Target, calmodulin from Ectocarpus (possibly one domain of the full protein): MSLSQEEIDACQEAFREVDVGRRGNINVWELRIVLQELGQNPTDKEFFEVVSTVDREMKGLIDFTSFLKIVASQKSVRSIWSGDSGDLVDAFVACGGNPDETGSADVDKIVKIVKTDFGLDVDIEAIIDTLDVDGAGQLGFAQFKEMLTAS
Starting binder, a 93-residue minibinder: SSSALYVLFAGAFLYVIRNNGTEEEISKIVKSLLENFSEEERNEIYEAIVKFVPEPSRRPAKYALRSIEDAGKRGDWALAKRWSKVVLEMVNQ

This is the structural model for those sequences.
């Protein structure tokens, strides 16, 4: 599973904020912090399982390339932006849903916001057609989330 | 030559970890580790410790032990204590 350029740019910014010495690498604790800031929240046990696989020589210092490998390995469990459900809920509300995840998003608002506000050049109508099986023009939060987190 | 010594030290280290050792207890054992053993000898101590860990978790456990050492070199005993609990968790599985 590869990372998009947007995901790589977010990773680069997060890494730079933790690498205050501009050394080009971060220690194990700094890595733990930056993963949490990216919305990945492994247990400490899961964290050591992943980092020990990537840092084969056990140097305890992680460069940006190794950091990207760790982030990419977690993508099949969760997406970077889906780990911050506040952004997803905010998008749902913008489309007519409720902040407590009740209600529904209007398909017409989804199309306008996706193409205008997010600038996504994707055939969102095709995706919506698979989720809006009744043609009602309404998606609940579960369908809305699936639409945005499906690759 | 020193094999019995590093096995005894591994047991002492595990004893502190298994008894939910305080930051102070962790700092004492880690300082003693750093003062009395070379890098190669410390590696042997960690190999002895991870023999008490199920095979799938031995590599992550060794990484955690080295991370305790690194935290100790920086004087971050809260972090050393946190990582010691990870080792304990892996020993008990």
């Amino acid at each position: 599973m590869s990372l998009s350029q947007e995901e790589i740019d977010a990773c680069q910014e997060a890494f730079r904020e933790v690498d205050v010495g501009r050394r080009g690498n971060i220690n194990v604790w700094e890595l733990r912090i930056v993963l949490q800031e990216l919305g990945q929240n492994p247990t400490d046990k899961e964290f050591f399982e992943v980092v020990s696989t990537v840092d084969r020589e056990m140097k305890g210092l992680i460069d940006f390339t190794s950091f990207l490998k760790i982030v990419a390995s977690q993508k099949s469990v969760r997406s970077i932006w889906s780990g911050d459900s506040g952004d997803l809920v905010d998008a749902f509300v913008a489309c007519g849903g409720n902040p407590d995840e009740t209600g529904s998003a209007d398909v017409d608002k989804i199309v306008k916001i996706v193409k205008t506000d997010f600038g996504l050049d994707v055939d969102i109508e095709a995706i919506i057609d698979t989720l809006d099986v009744d043609g009602a023009g309404q998606l609940g939060f579960a369908q809305f989330k699936e639409m945005l987190t499906a690759s | 030559s020193s094999s019995a010594l590093y096995v005894l030290f591994a047991g002492a280290f595990l004893y502190v970890i298994r008894n939910n050792g305080t930051e102070e207890e962790i700092s004492k054992i880690v300082k003693s580790l750093l003062e009395n053993f070379s890098e190669e000898e410390r590696n042997e101590i960690y190999e002895a410790i991870v023999k008490f860990v199920p095979e799938p978790s031995r590599r992550p456990a060794k990484y955690a032990l080295r991370s305790i050492e690194d935290a100790g070199k920086r004087g971050d005993w809260a972090l050393a204590k946190r990582w010691s609990k990870v080792v304990l968790e892996m020993v008990n599985q």

Calmodulin is a calcium-sensing protein that recognises helical segments in many of its partners. The structures here were computed, and the changes in binding come from a model's predictions; nothing was measured in an experiment.

The binder docked against two stretches of target helix, one containing V28, W29 and R32 and the other running from D44 to T53, and against the loop around D55 to I62. The target therefore offered greasy surfaces (W29, F48, M58) alongside charged groups (D44, K45, E49, D55).

Two binder helices covered this site. On helix 4, R59 hydrogen-bonded through its side chain to the backbone of target S52 and R56, Y63 sat among V28, F48, V51, S52 and M58 with a hydrogen bond to D55, and A64 lay against F48. On helix 5, L79 and W83 met W29, R82 formed a salt bridge with D44, V86 touched D44 and F48, and M90 rested on K45. This starting design was the first baseline. Each later design was built from the baseline of the moment, which changed only when a design was predicted to bind better.

Design 1: A64I, R66M, V86R

Taken together, these substitutions were predicted to be strongly deleterious, and the baseline stayed in place. In the baseline, A64 lay against target F48, V86 touched D44 and F48, and R66 packed on M58 while hydrogen-bonding to its backbone. The model could not place the new side chains with confidence, so their contacts are unknown. One plausible factor is that V86R put a charge where a greasy side chain had met F48, but the three changes cannot be separated.

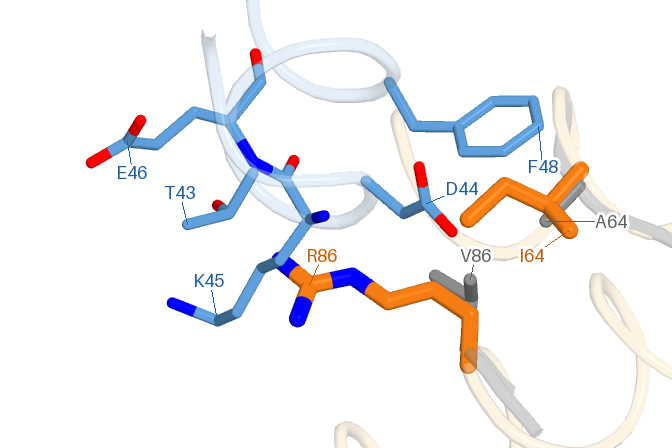
Close-up of V86R and A64I, with the variant laid onto the earlier design's pose: old side chains gray, new ones orange, and target residues T43, D44, K45, E46 and F48 blue. Throughout, dashed lines are the polar contacts of just the one model drawn; the description keeps to bonds found in a majority of the models.

Design 2: R59H, Y63H, V86A

The prediction was again strongly deleterious, so the baseline did not change. R59 had reached the backbone of target S52 and R56, Y63 had filled a pocket lined by V28, F48, V51 and M58, and V86 had touched F48. No reliable placement emerged for the replacements. Histidine is smaller than tyrosine, and alanine smaller than valine, so lost packing may have contributed; which substitution mattered most remains open.

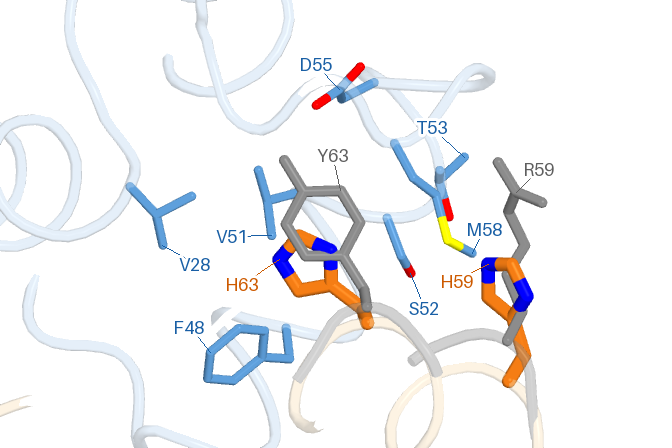
Close-up of Y63H and R59H, with the variant laid onto the earlier design's pose, showing target residues V28, F48, V51, S52, T53, D55 and M58.

Design 3: L79I

This single substitution on helix 5 was predicted to be neutral, and the baseline was kept. L79 had packed on target W29, and I79 did the same. Leucine and isoleucine are equally greasy and nearly equal in size, which probably explains why the swap made so little difference.

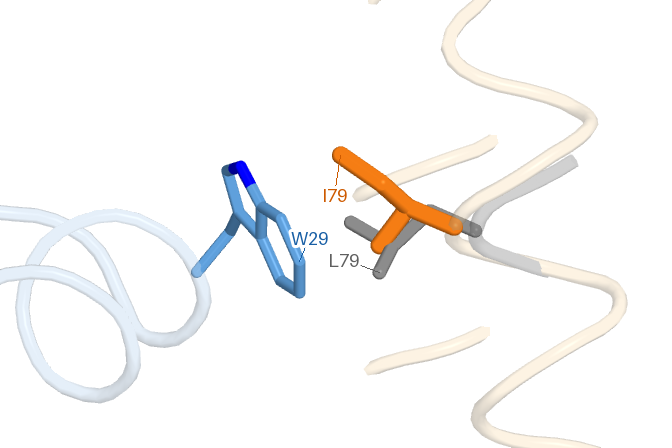
Close-up of L79I beside target residue W29.

Design 4: R66M, L79G

A strongly deleterious effect was predicted for this pair, leaving the baseline as it was. R66 had packed on target M58 and hydrogen-bonded to its backbone, while L79 had covered W29. The model gave no trustworthy pose for the variant. Glycine has no side chain with which to cover W29, and methionine gives up arginine's positive charge; either loss could have hurt, and the design does not tell them apart.

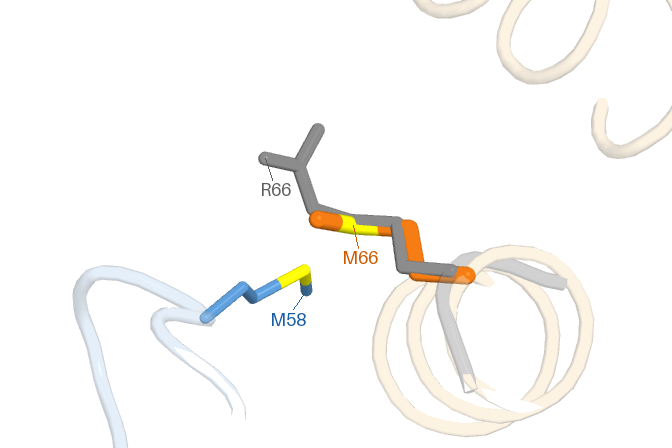
Close-up of R66M near target residue M58.

Design 5: Y63N, Q93W

These two substitutions were predicted to be strongly deleterious in combination, and the baseline held. Y63 had been surrounded by target V28, F48, V51, S52, D55 and M58, and Q93, near the end of the chain, had hydrogen-bonded to K45. The variant's placement was too uncertain to read new contacts from it. Asparagine is small and polar, so it probably could not replace tyrosine's aromatic packing, though Q93W may have added to the damage.

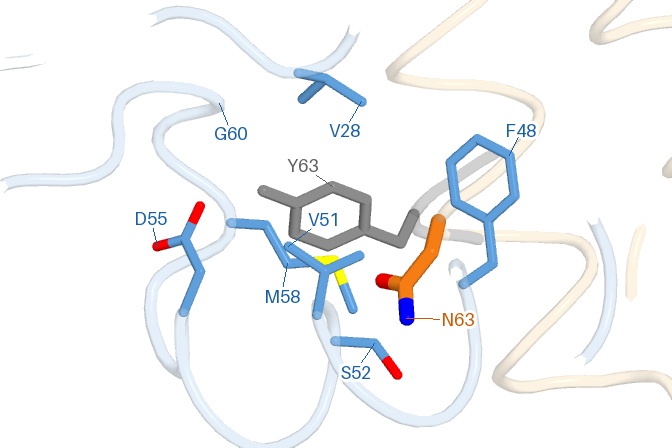
Close-up of Y63N, with the variant laid onto the earlier design's pose, showing target residues V28, F48, V51, S52, D55, M58 and G60.

Design 6: Y63W

Alone, this substitution was predicted to be strongly deleterious, so the baseline remained. It kept an aromatic ring at position 63 but changed its size and removed the hydroxyl of tyrosine, whose baseline contacts included a hydrogen bond to target D55. The model did not settle on a dependable pose. Tryptophan's extra bulk may have been too much for this crowded spot, which suggests that being aromatic is not enough here.

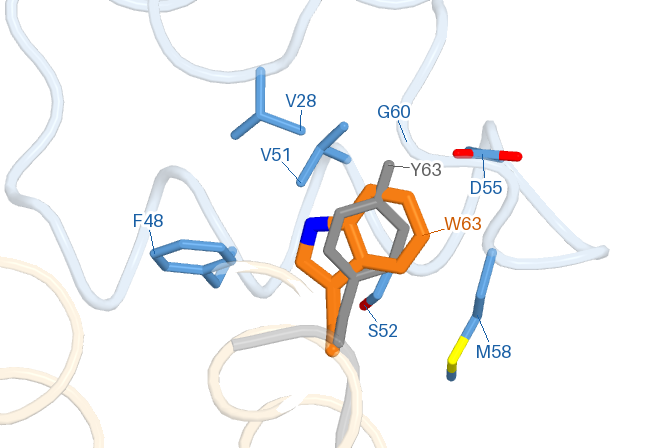
Close-up of Y63W, with the variant laid onto the earlier design's pose, showing target residues V28, F48, V51, S52, D55, M58 and G60.

Design 7: L79I, M90F

The pair was predicted to be beneficial, and this design became the new baseline. I79 stayed against target W29, as L79 had. At position 90, methionine had touched only K45, whereas F90 packed on K45, F48 and E49. E89 lost its contact with K45. Since L79I alone had been neutral, the gain most likely came from M90F, whose aromatic ring offers a broad greasy surface to F48.

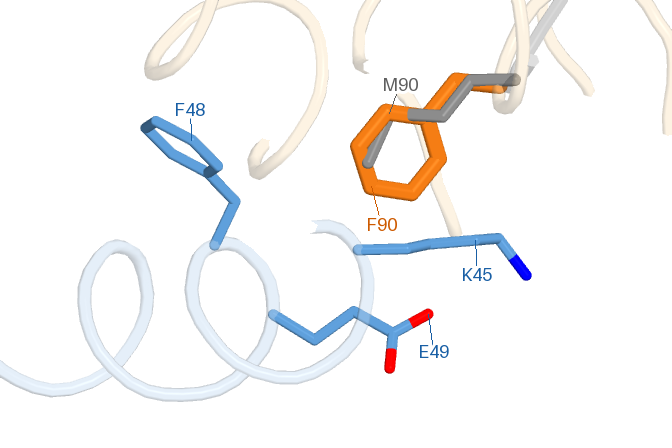
Close-up of M90F with target residues K45, F48 and E49.

Design 8: A4E

This substitution was predicted to be beneficial, and it was carried forward into the baseline. Position 4 lies on helix 1, away from the target, and neither A4 nor E4 made a steady contact with it. The interface contacts therefore do not explain the improvement.

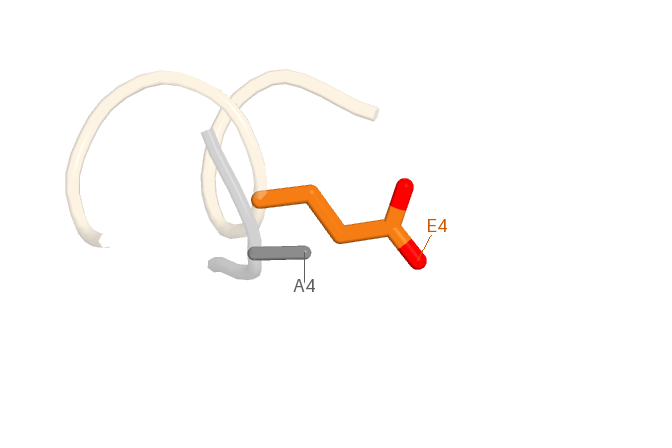
Close-up of A4E, where no target residue is close enough to be drawn.

Design 9: A64R, D70F, I79A

Here the combined effect was predicted to be strongly deleterious, and the baseline was retained. A64 had lain against target F48, I79 had packed on W29, and D70 had made only marginal contact with G60. No confident placement was found for the new side chains. A64R introduced a long, charged side chain beside a greasy one, a likely source of trouble, but I79A and D70F may share the blame.

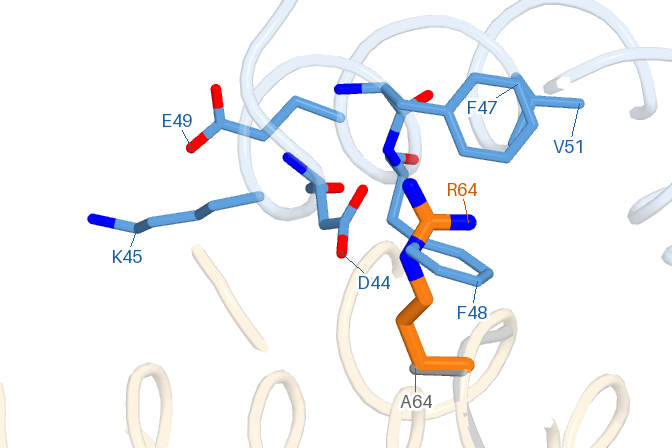
Close-up of A64R, with the variant laid onto the earlier design's pose, showing target residues D44, K45, F47, F48, E49 and V51.

Design 10: K62N, A64Q

Both substitutions were on helix 4, and together they were predicted to be strongly deleterious; the baseline was unchanged. K62 had packed on target M58, but N62 only grazed it. Q64 still packed on F48, as A64 had. Nearby, P60 lost its contact with F48 and R66 its hydrogen bond to the backbone of M58, while E89 gained contact with K45. Asparagine's shorter side chain may explain the weaker hold on M58, though the effect of each substitution was not isolated.

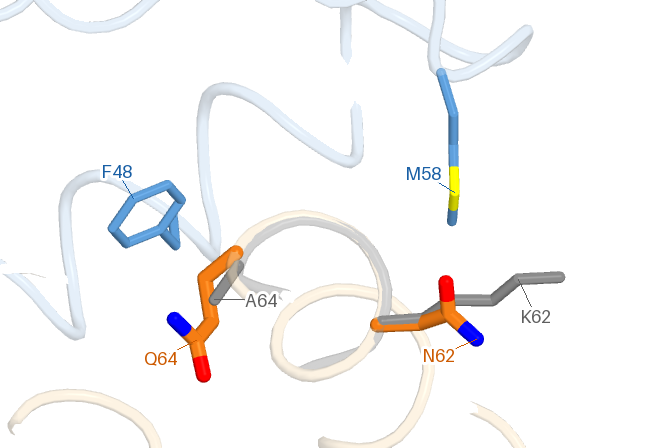
Close-up of A64Q and K62N with target residues F48 and M58.

Design 11: R82G

On its own, this substitution was predicted to be deleterious, though less severely than the preceding one, and the baseline stood. R82 had packed on target W29 and formed a salt bridge with D44, despite lying close to the like-charged R32. G82 made no steady contact, and the pose shifted. W83 lost its contact with D44, F90 lost E49, and E89 came near the like-charged D44. Losing the positive charge opposite D44 is the simplest likely reason.

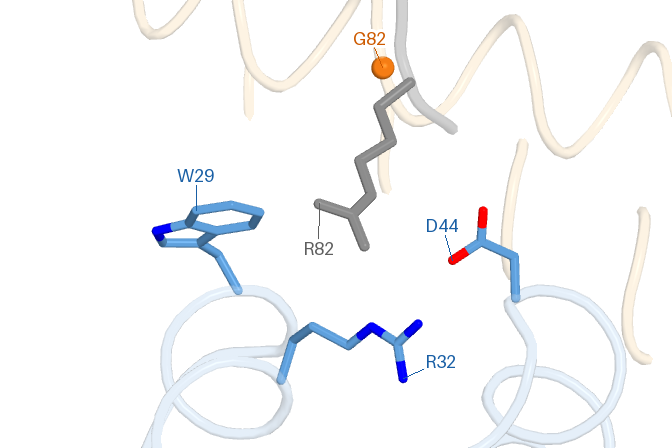
Close-up of R82G with target residues W29, R32 and D44.

Design 12: L5E, V7E, R66K

This combination was predicted to be beneficial and became the baseline. Positions 5 and 7, on helix 1, had no steady target contact before or after. K66 kept the packing on target M58 but lost R66's hydrogen bond to the M58 backbone. Lysine does preserve the positive charge, which may be why the change was tolerated. The contacts do not account for the gain, and it cannot be assigned to any one of the three.

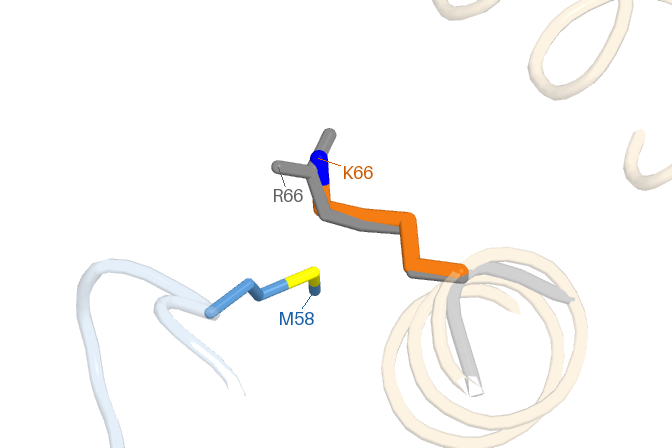
Close-up of R66K near target residue M58.

Design 13: R59H, R74V, Q93L

A strongly deleterious result was predicted for the set, and the baseline was not replaced. H59 kept its packing on target S52, R56 and M58 and its hydrogen bond to the S52 backbone, but lost the one to R56. V74 gave up a faint contact with N27 and W29. L93 lost the hydrogen bond to K45, as expected of a side chain with no polar group. P60 also came away from F48, while E89 gained K45. The set does not show which substitution did most harm.

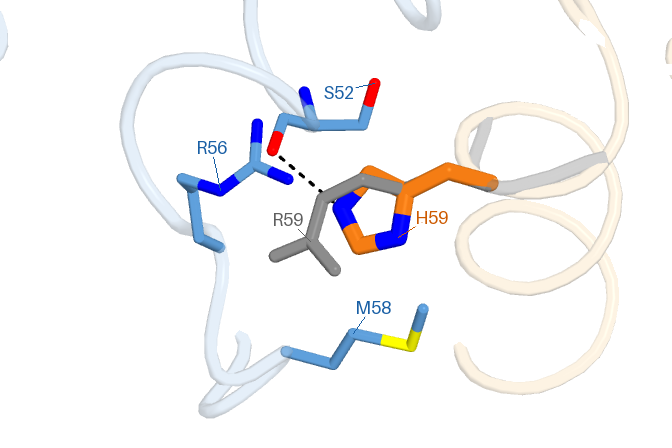
Close-up of R59H, with the old binder laid onto the new pose, showing target residues S52, R56 and M58.

Design 14: R59N, K62G, R82W

These three substitutions were predicted to be deleterious together, so the baseline persisted. N59 and G62 had only slight contact with the target, where R59 had been hydrogen-bonded and K62 had packed on M58. W82 still packed on W29 and hydrogen-bonded to D44, but it had no charge with which to form the salt bridge. K66 also lost M58, W83 exchanged D44 for V28, F90 lost E49, and E89 gained K45. Shorter side chains at 59 and 62 probably loosened the helix 4 edge, although R82W may also have contributed.

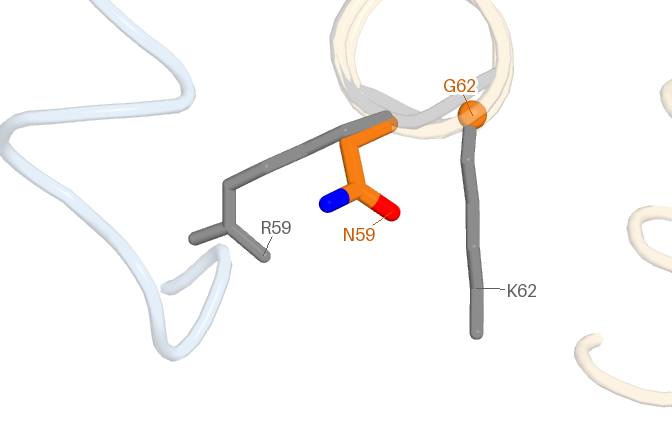
Close-up of R59N and K62G, with the old binder laid onto the new pose, where no target residue is close enough to be drawn.

Design 15: V86Y

This lone substitution was predicted to be strongly deleterious, and the baseline again stayed. Y86 actually touched more of the target than V86 had, packing on D44, K45 and F48. Its neighbours lost ground, however: S67 left F48, R82 left W29, and W83 left D44. The larger side chain probably crowded them, a reminder that more contact at one position can cost contact elsewhere.

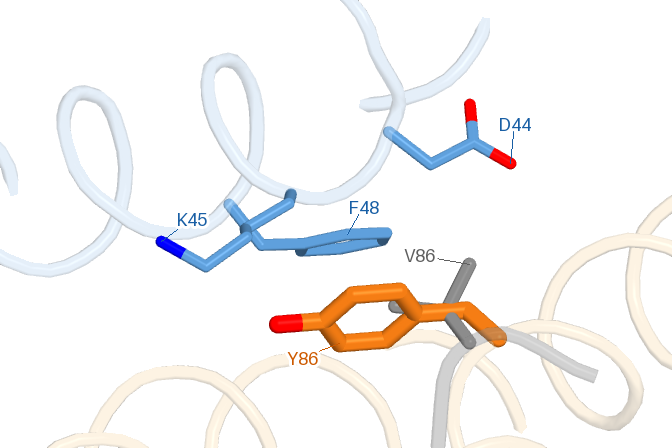
Close-up of V86Y with target residues D44, K45 and F48.

The best design overall was the baseline set by design 12, carrying A4E, L5E, V7E, R66K, L79I and M90F. It was predicted to bind far better than the starting design.

Final binder: SSSEEYELFAGAFLYVIRNNGTEEEISKIVKSLLENFSEEERNEIYEAIVKFVPEPSRRPAKYALKSIEDAGKRGDWAIAKRWSKVVLEFVNQ

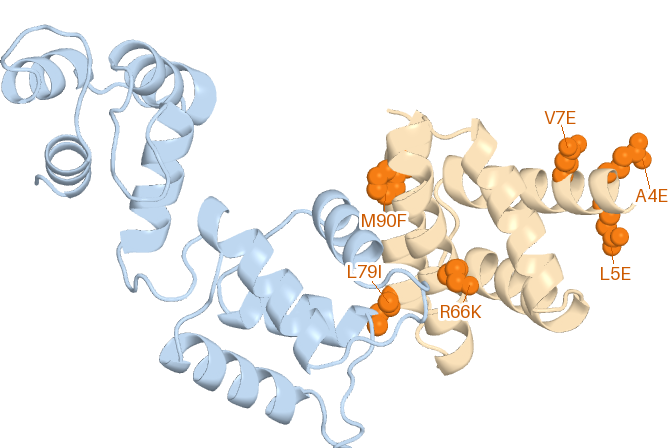
The whole final complex, with the target in pale blue, the binder in pale orange, and the side chains that differ from the start shown as orange spheres.

What this target wants from a binder

The predictions favor a tyrosine at position 63, set among V28, F48, V51 and M58 and bonded to D55. Tryptophan failed there alone, and histidine and asparagine failed in combinations. Position 86 favors valine: tyrosine was harmful alone, and arginine and alanine appeared only in poor designs.

Position 82 favors arginine, which pairs with D44 and covers W29; glycine was harmful alone, while tryptophan was tested only in company. Position 79 needs a greasy side chain against W29. Leucine and isoleucine served equally well, while glycine and alanine occurred in failed combinations. At position 90, a phenylalanine reaching F48 is the best-supported improvement at the interface.

Other lessons are less certain because the substitutions came together. It seems prudent to keep R59, K62, A64 and Q93, since every design that changed them was predicted to be worse. Position 66 seems to want a positive charge near M58: lysine appeared in an improved design, methionine only in poor ones.

Away from the interface, glutamate on helix 1 was favored at position 4, and at 5 and 7 as part of a set, for reasons the contacts do not reveal. Above all, the predictions advise against bulk or charge forced in beside F48, and against trimming the side chains that hold W29, D44 and M58.